How does an antibody grip a surface where greasy side chains on strands lie beside a helix and a loop bearing charges, small polar groups and exposed backbone? Burying that surface displaces water, and any polar group covered up may need a new partner.

The target is a DUF4189 domain-containing protein from an unclassified Devosia: MRQTVLAALLMLAGLLGTMREAVAYTAVAVSGSLAYGFCNNMQSQGEADSCALSYCQQGAADPDTCAIGLRSEPTGNYALAIGGGSWGVAMGQSQADADRDALGYCANSACAVVARWTEGIVRGN

The starting antibody Fv is: VH: QVQLVQSGAEVKKPGSSVKVSCKASGGTVLLYGISWVRQAPGQGLEWMGSILLIFRTANYAQKFQGRVTITADESTSTAYMELSSLRSEDTAVYYCARSQNNHLLHWGQGTLVTVSS VL: DIQMTQSPSSVSASVGDRVTITCRASQGIDKGLNWYQQKPGKAPKLLIYAADYLRSGVPSRFSGSGSGTDFTLTISSLQPEDFATYYCQQINSGVTFGQGTKVEIK

Co-folded model of the target and the binder:
């Protein structure tokens, strides 16, 4: 499964949420100018990394600064927030907890959650 | 659970250098950054600098620019802080902390560095 | 550098008192302010981030408020375990801590 939406939101997860836990890899890449790339449901960490870096590089004014900032290792709910020249990433037991903590780490009134995903379980938003 | 374990206490002479290590343990967590904060006896917290693994850069507080070097070895999950040209006022407990956007989430136990002649 | 000024430097209080600590930034930091608690001989502990987000596991008697330059930490009913030193931290441009506020028993 691939993410192609701006902000790289996961679109497939909701219908498959009761299926087996799959081996799935996620990566988030961020640039110094806070462009980002996000890919989940990848078959390997290498694919996830390459996918995330590619999306970051496409969107960034400073593509050489794109680097992997997060790999989803524990099973859980994740969120990425960006705004005000800042960013935050979090994992939580619920999507609401992940969203809240990501916004908190972003720590700016302009921050908004730009991506949400789960790892280890495919679920809808 | 992320744990940060620092190297042991040190006694140093003025003019020398100290290098404190900070090893992350508790799984395969990739560190987003490590910050270094010191606290002189009876004094407040003082940020020294951070290494930001996502950008492969270190940033230093102006007060320490030129005397501090912060590095990391990803293969061993260890960060280092080296402070040179030590003076008696550098006597402090030195903490490392795992950070995300300078939110200091998990702290090491602290390393006492005593600078005495 | 952004300067962070805490007030008061210390407060003597009794169990059950409301305690208010303020932190002022020398320039706007939006919501980029954290509050830490430190007990003697221990590493600091993050209580509140982004001015008013209470970290999981922190008692609800702690609250934060403010944005821009003026920030407040409130302990609504002081408990014996709350006697500690409290630090604000800005993260908007580099990192600067306030000088600390010691909360001690009256």
């Amino acid at each position: 499964m691939r993410q192609t939406v701006l902000a790289a939101l996961l679109m497939l997860a909701g219908l498959l949420g009761t299926m087996r836990e799959a081996v799935a890899y996620t990566a988030v890449a961020v640039s110094g100018s806070l462009a980002y790339g996000f890919c989940n449901n990848m078959q390997s960490q290498g694919e996830a990394d390459s996918c995330a870096l590619s999306y970051c590089q496409q969107g960034a004014a400073d593509p050489d600064t794109c680097a992997i900032g997060l790999r989803s290792e524990p099973t859980g709910n994740y969120a990425l927030a960006i705004g005000g020249g800042s960013w935050g990433v979090a994992m939580g037991q619920s999507q609401a907890d992940a969203d809240r903590d990501a916004l908190g780490y972003c720590a700016n009134s302009a921050c908004a959650v730009v991506a949400r995903w789960t790892e280890g379980i495919v679920r809808g938003n | 659970q992320v744990q940060l374990v620092q190297s042991g206490a040190e006694v140093k002479k003025p003019g020398s250098s100290v290098k404190v290590s900070c090893k992350a343990s508790g799984g395969t967590v990739l560190l987003y950054g490590i910050s270094w904060v010191r606290q002189a006896p009876g004094q407040g917290l003082e940020w020294m600098g951070s290494i930001l693994l996502i950008f492969r850069t270190a940033n230093y507080a102006q007060k320490f620019q030129g005397r501090v070097t912060i590095t990391a070895d990803e293969s061993t999950s260890t960060a280092y802080m080296e402070l040179s040209s030590l003076r008696s006022e550098d006597t402090a407990v030195y903490y490392c902390a795992r950070s995300q956007n300078n939110h200091l989430l998990h702290w090491g136990q602290g390393t006492l560095v005593t600078v005495s002649s | 550098d952004i300067q962070m000024t805490q007030s008061p430097s210390s407060v003597s209080a009794s169990v059950g008192d409301r305690v208010t600590i303020t932190c002022r930034a020398s320039q706007g930091i939006d919501k980029g302010l954290n509050w830490y608690q430190q007990k003697p001989g221990k590493a600091p502990k993050l209580l509140i981030y982004a001015a008013d987000y209470l970290r999981s596991g922190v008692p609800s008697r702690f609250s934060g408020s403010g944005s821009g330059t003026d920030f407040t930490l409130t302990i609504s009913s002081l408990q014996p375990e709350d006697f500690a030193t409290y630090y604000c931290q800005q993260i908007n441009s580099g990192v600067t801590f306030g000088q600390g506020t010691k909360v001690e028993i009256k």

Binder residues carry H: or L: for the heavy or light chain, target residues have no prefix, and numbering is sequential along each chain. Every structure and binding outcome here is computed, with nothing measured.

At the start, H:Y32 rests on G69 and L70, and the backbone of L:G32 hydrogen-bonds to that of A107. Would H:Y32I/L:G32S help or hurt the interaction? Hurt, the prediction says. The pose shifts, the isoleucine meets W87, the serine only grazes A107, and L:D30 loses contacts with N108 and S109. Either mutation could be responsible.

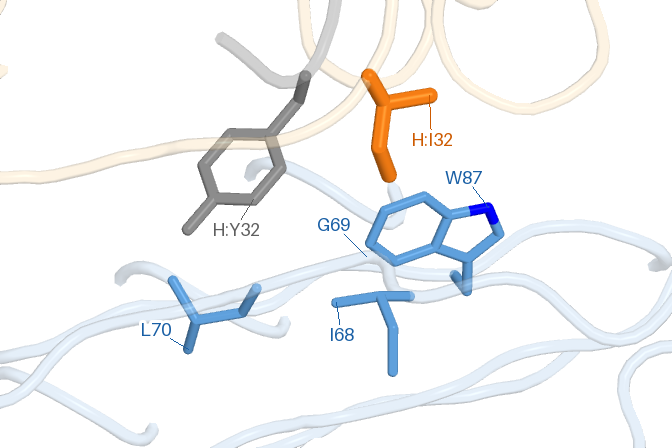
H:Y32I near I68, G69, L70 and W87, with the old side chain gray, the new one orange and target residues blue. Here and below, any dashes link polar atoms that lie close in one sampled model; the text follows the consensus of the predictions, so the two can differ.

H:Q100 hydrogen-bonds to the V89 backbone and lies against Y105, while L:K31 touches S109. Does H:Q100W/L:K31L hold on more tightly? Seemingly not; its predicted grip loosens. The leucine spreads across A107, N108 and S109, but the tryptophan merely brushes V89. Losing the glutamine's bond may outweigh the added packing.

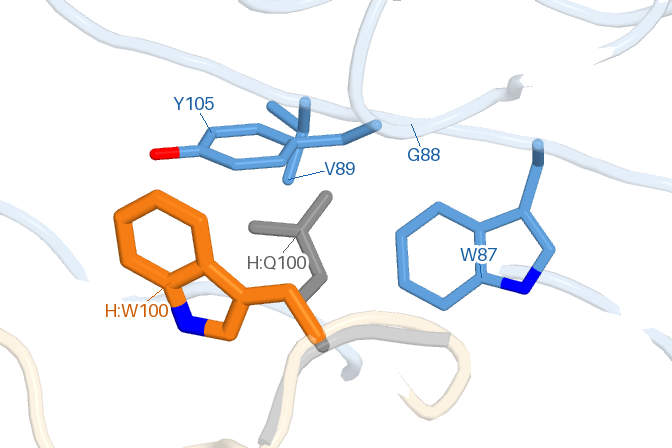
H:Q100W with W87, G88, V89 and Y105.

H:H103 sits against Y105. Would H:H103Q tighten or loosen the modelled grip? Tighten it, making this the running best. Glutamine keeps that contact and hydrogen-bonds to the backbone of G104 and Y105, probably because its flexible amide reaches groups that the ring does not. Elsewhere, H:L31 gains contacts with V30 and G69.

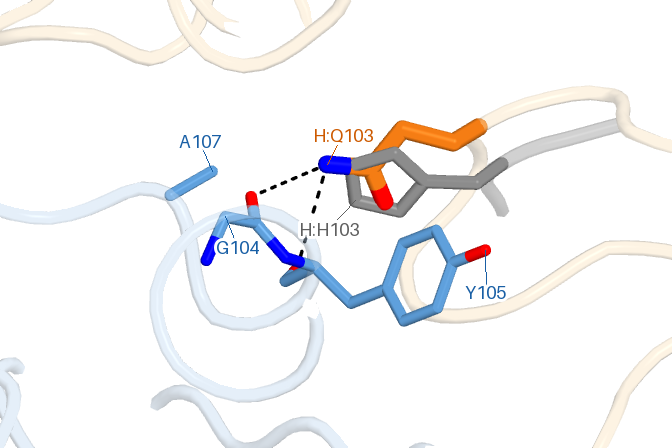
H:H103Q with G104, Y105 and A107.

H:V29 skims G69 and L70, and H:I54 now only skims A67, I68 and G69. How does H:V29Y/H:I54V compare with the running best in predicted affinity? It outperforms it, and both mutations are kept. The tyrosine lies on L70 and hydrogen-bonds to Y78, while the valine settles on A67. Either improved fit could explain the gain.

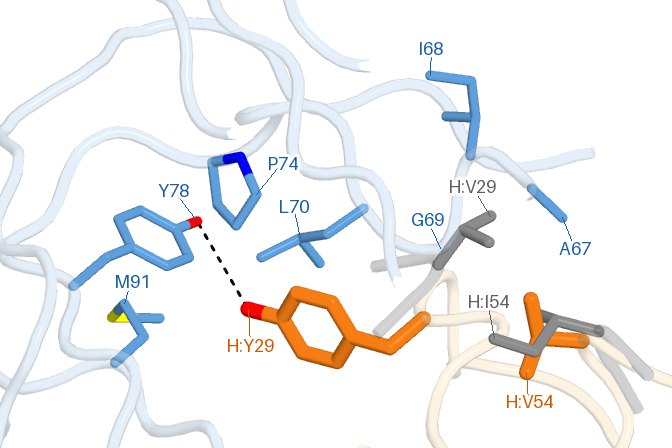
H:V29Y/H:I54V with A67, I68, G69, L70, P74, Y78 and M91.

L:Y49 hydrogen-bonds to D101 and covers G104 and Y105. Would L:Y49F help or hurt? Neither, really, in the prediction, so the running best stands. Phenylalanine lies against D101, G104 and Y105, suggesting that the ring matters more than the hydroxyl.

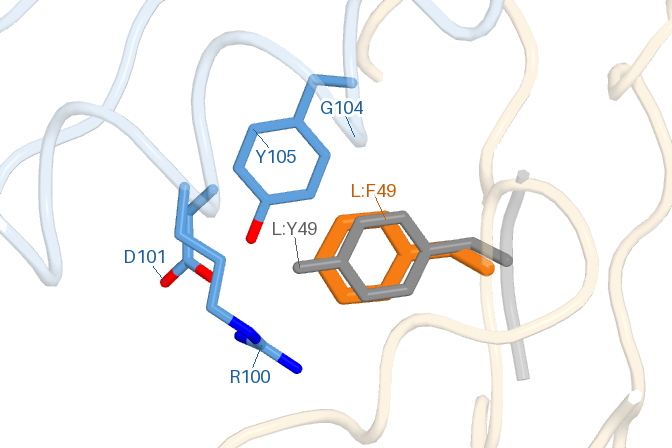
L:Y49F with R100, D101, G104 and Y105.

L:D30 touches N108 and hydrogen-bonds to the side chain and backbone of S109, and L:Y49 still sits on the helix. Does L:D30K/L:Y49F hold on more tightly? Seemingly not; the computed grip loosens. The phenylalanine packs as before, but the lysine finds no lasting partner. Since L:Y49F alone is neutral, losing the aspartate is the likely cause.

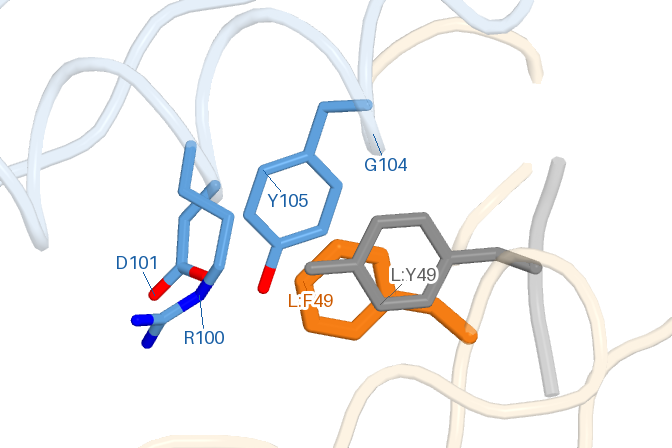
L:Y49F with R100, D101, G104 and Y105.

H:Y29 engages L70 and Y78, while L:L54 grazes R100. Would H:Y29K/L:L54F tighten or loosen the predicted grip? Neither, likely, and the running best stays. The lysine forms a salt bridge with E73, H:E74 forms one with R71, and the phenylalanine still only grazes R100. These charge pairs may offset lost contacts with G69 and V30.

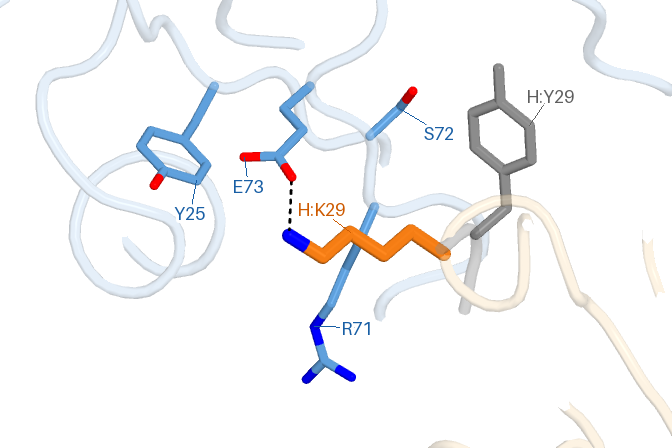
H:Y29K with Y25, R71, S72 and E73, the old binder laid onto the new pose.

H:L105 rests on Y105, L:D30 holds S109, L:Y49 bonds to D101, and L:L54 brushes R100. How does H:L105P/L:D30E/L:Y49F/L:L54Y compare in expected affinity? It closely matches the running best, which stays. Proline and phenylalanine preserve the helix packing, and tyrosine remains at the margin. Glutamate scarcely touches S109, so retaining the negative charge may matter more than the exact bonds, though the other mutations could mask a cost.

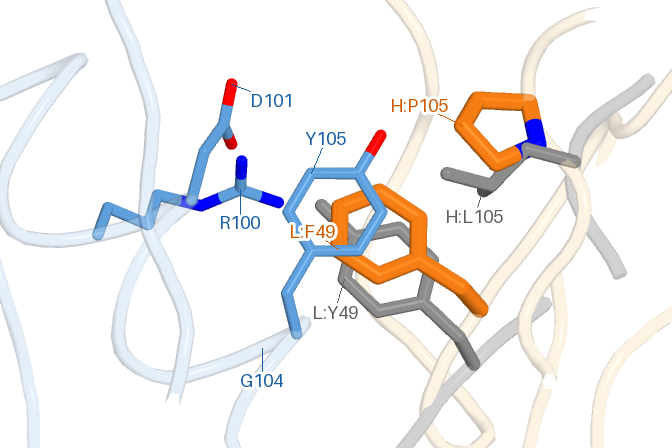
L:Y49F and H:L105P with R100, D101, G104 and Y105.

H:L31 contacts V30, G69 and W87, and H:V54 contacts A67. H:F55 covers V30, S31, G32 and A67, while L:I91 just reaches A107. Would H:L31V/H:V54P/H:F55A/L:I91L help or hurt? Help, by prediction, and all four enter the running best. The valine meets L70 and V89, the proline I68 and the leucine A107, while the alanine hardly touches the target. Smaller heavy-chain side chains may seat the loops better, with H:Y29 now reaching M91, but no single mutation can be credited.

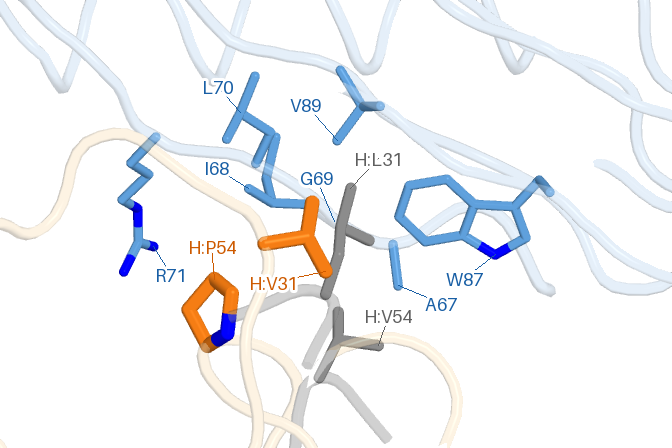
H:L31V and H:V54P with A67, I68, G69, L70, R71, W87 and V89.

H:L53 has no stable contact, H:A55 grazes A67 and I68, L:Y49 lies on the helix, and L:L54 grazes R100. Does H:L53G/H:A55P/L:Y49W/L:L54N hold on more tightly? Seemingly not; its modelled grip loosens greatly. Tryptophan still covers D101, G104 and Y105, the others touch little or nothing, and H:N101 loses its bond to C106. These contacts hardly explain so large a drop; glycine and proline may alter the loop's shape.

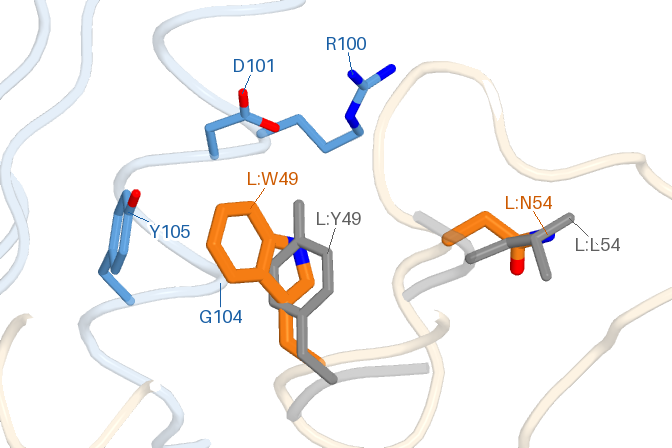
L:Y49W and L:L54N with R100, D101, G104 and Y105.

L:K31 leans on S109. Would L:K31R tighten or loosen the predicted grip? Neither, likely, so the lysine stays. Arginine touches N108 as well as S109, but one long, positive side chain apparently serves as well as the other.

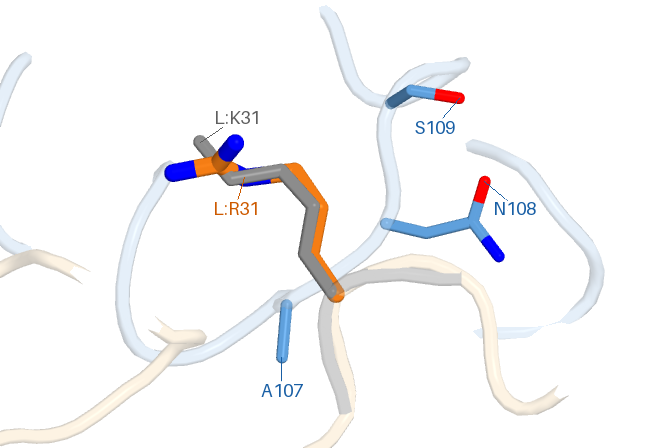
L:K31R with A107, N108 and S109.

L:D30 lies against N108 and S109, hydrogen-bonding to the latter. How does L:D30S compare with the running best in computed affinity? It falls far short. No reliable pose emerges, so new contacts cannot be read. Serine is shorter and uncharged, and together with the lysine and glutamate trials this suggests that the position favors a carboxylate.

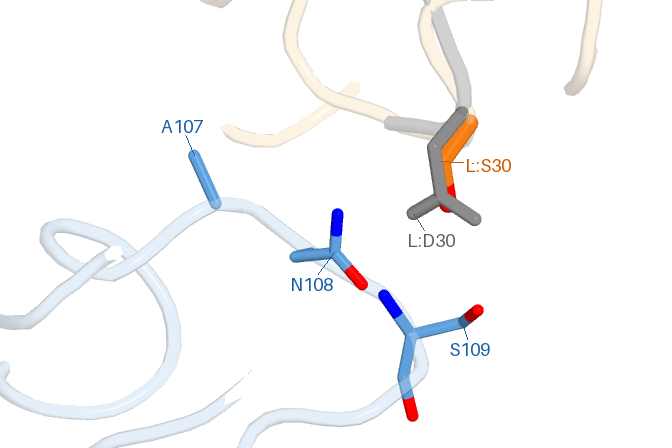
L:D30S with A107, N108 and S109, the variant laid onto the earlier design's pose.

H:N101 hydrogen-bonds to S86 and to the backbone of Y105 and C106. Would H:N101Y help or hurt? Hurt, and badly, according to the prediction. Tyrosine rests on W87 with none of those bonds, and packing on M91, A107 and S109 is lost elsewhere. The compact amide probably fits a polar niche that a large ring cannot.

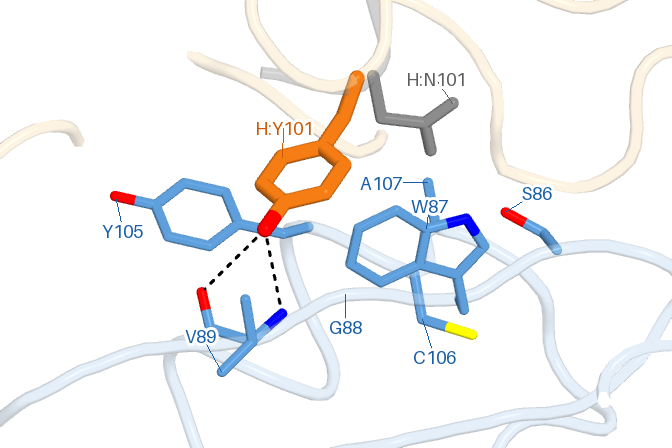
H:N101Y with S86, W87, G88, V89, Y105, C106 and A107.

H:Q103 bonds to the G104 backbone and lies against Y105. Does H:Q103L hold on more tightly? Seemingly not; the expected grip loosens. Leucine keeps the packing but cannot make the bond, and H:N101 trades its backbone bonds at Y105 and C106 for one at W87. As with histidine here, packing alone appears to be worth less.

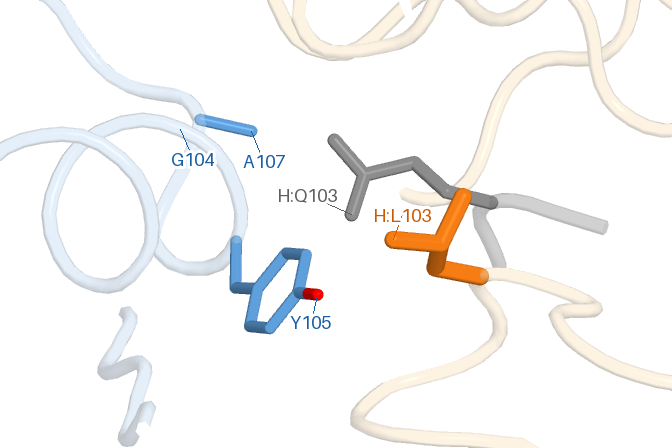
H:Q103L with G104, Y105 and A107.

L:K31 touches S109, and L:Y53 lies across R100 and G104. Would L:K31E/L:Y53R tighten or loosen the predicted grip? Loosen it sharply. The complex cannot be placed with confidence. Arginine might repel R100, or glutamate might sit poorly beside L:D30, but neither is tested alone.

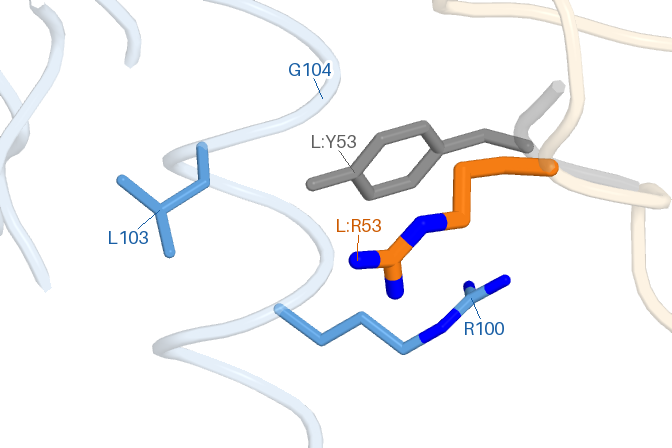
L:Y53R with R100, L103 and G104, the variant laid onto the earlier design's pose.

H:L30 skims L70 and R71, while L:Y53 covers R100 and G104. How does H:L30R/L:Y53I compare in modelled affinity? It falls far short of the running best. Isoleucine keeps R100 but loses G104, arginine stays marginal, and H:N101 loses its C106 bond. A flat ring may suit the helix at this glycine, although a positive charge near R71 could also cost something.

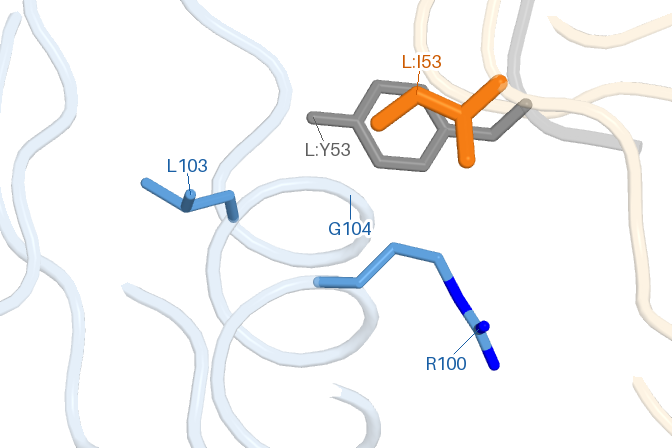
L:Y53I with R100, L103 and G104.

H:P54 rests on I68, H:A55 grazes A67 and I68, H:N101 bonds to S86, Y105 and C106, and L:Y49 covers the helix. Would H:P54D/H:A55D/H:N101H/L:Y49A help or hurt? Hurt severely, in the prediction, and no trustworthy pose remains. Charges beside a greasy strand, the lost amide and the missing ring are all plausible causes.

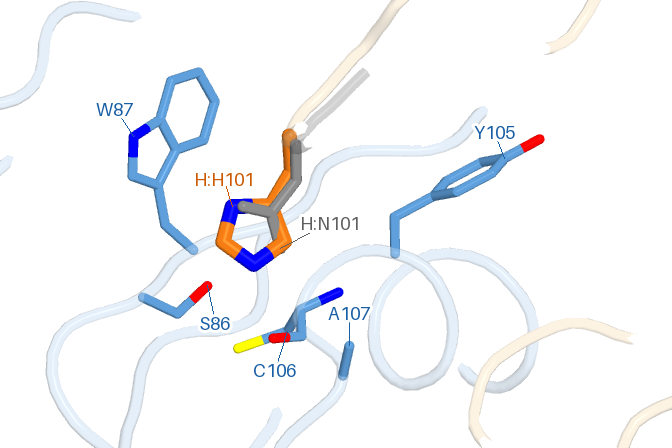
H:N101H with S86, W87, Y105, C106 and A107, the variant laid onto the earlier design's pose.

The best design overall carries H:V29Y/H:L31V/H:I54P/H:F55A/H:H103Q/L:I91L. It is predicted to bind far better than the start, with a confidently modelled interface.

Its sequence is: VH: QVQLVQSGAEVKKPGSSVKVSCKASGGTYLVYGISWVRQAPGQGLEWMGSILLPARTANYAQKFQGRVTITADESTSTAYMELSSLRSEDTAVYYCARSQNNQLLHWGQGTLVTVSS VL: DIQMTQSPSSVSASVGDRVTITCRASQGIDKGLNWYQQKPGKAPKLLIYAADYLRSGVPSRFSGSGSGTDFTLTISSLQPEDFATYYCQQLNSGVTFGQGTKVEIK

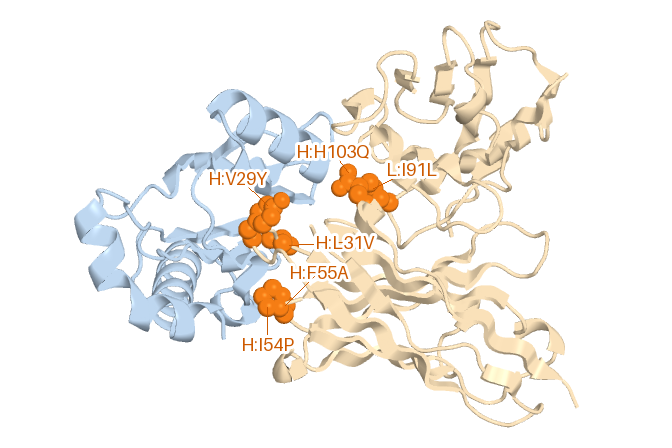
The whole final complex, with the target pale blue, the binder pale orange and side chains that differ from the start as orange spheres.

What does this target want from a binder? The predictions favor amides that reach its exposed backbone: H:N101 at Y105 and C106, where it also bonds to S86, H:Q103 at G104 and, less certainly, H:Q100 at V89. They favor an acid at L:30 beside S109 and rings over the helix, with tyrosine or phenylalanine at L:49 and probably tyrosine at L:53. Along the strands, compact nonpolar residues at H:31, H:54 and H:55 do well as a group, alongside H:Y29 near M91, H:E74 paired with R71 and L:L91 on A107. L:31 accepts lysine or arginine.

The predictions argue against replacing those amides with hydrophobic side chains or removing the acid at L:30. More tentatively, since these mutations come only in combinations, they disfavor acids beside A67 and I68, arginine beside R100 or R71, and the loss of either ring from the helix.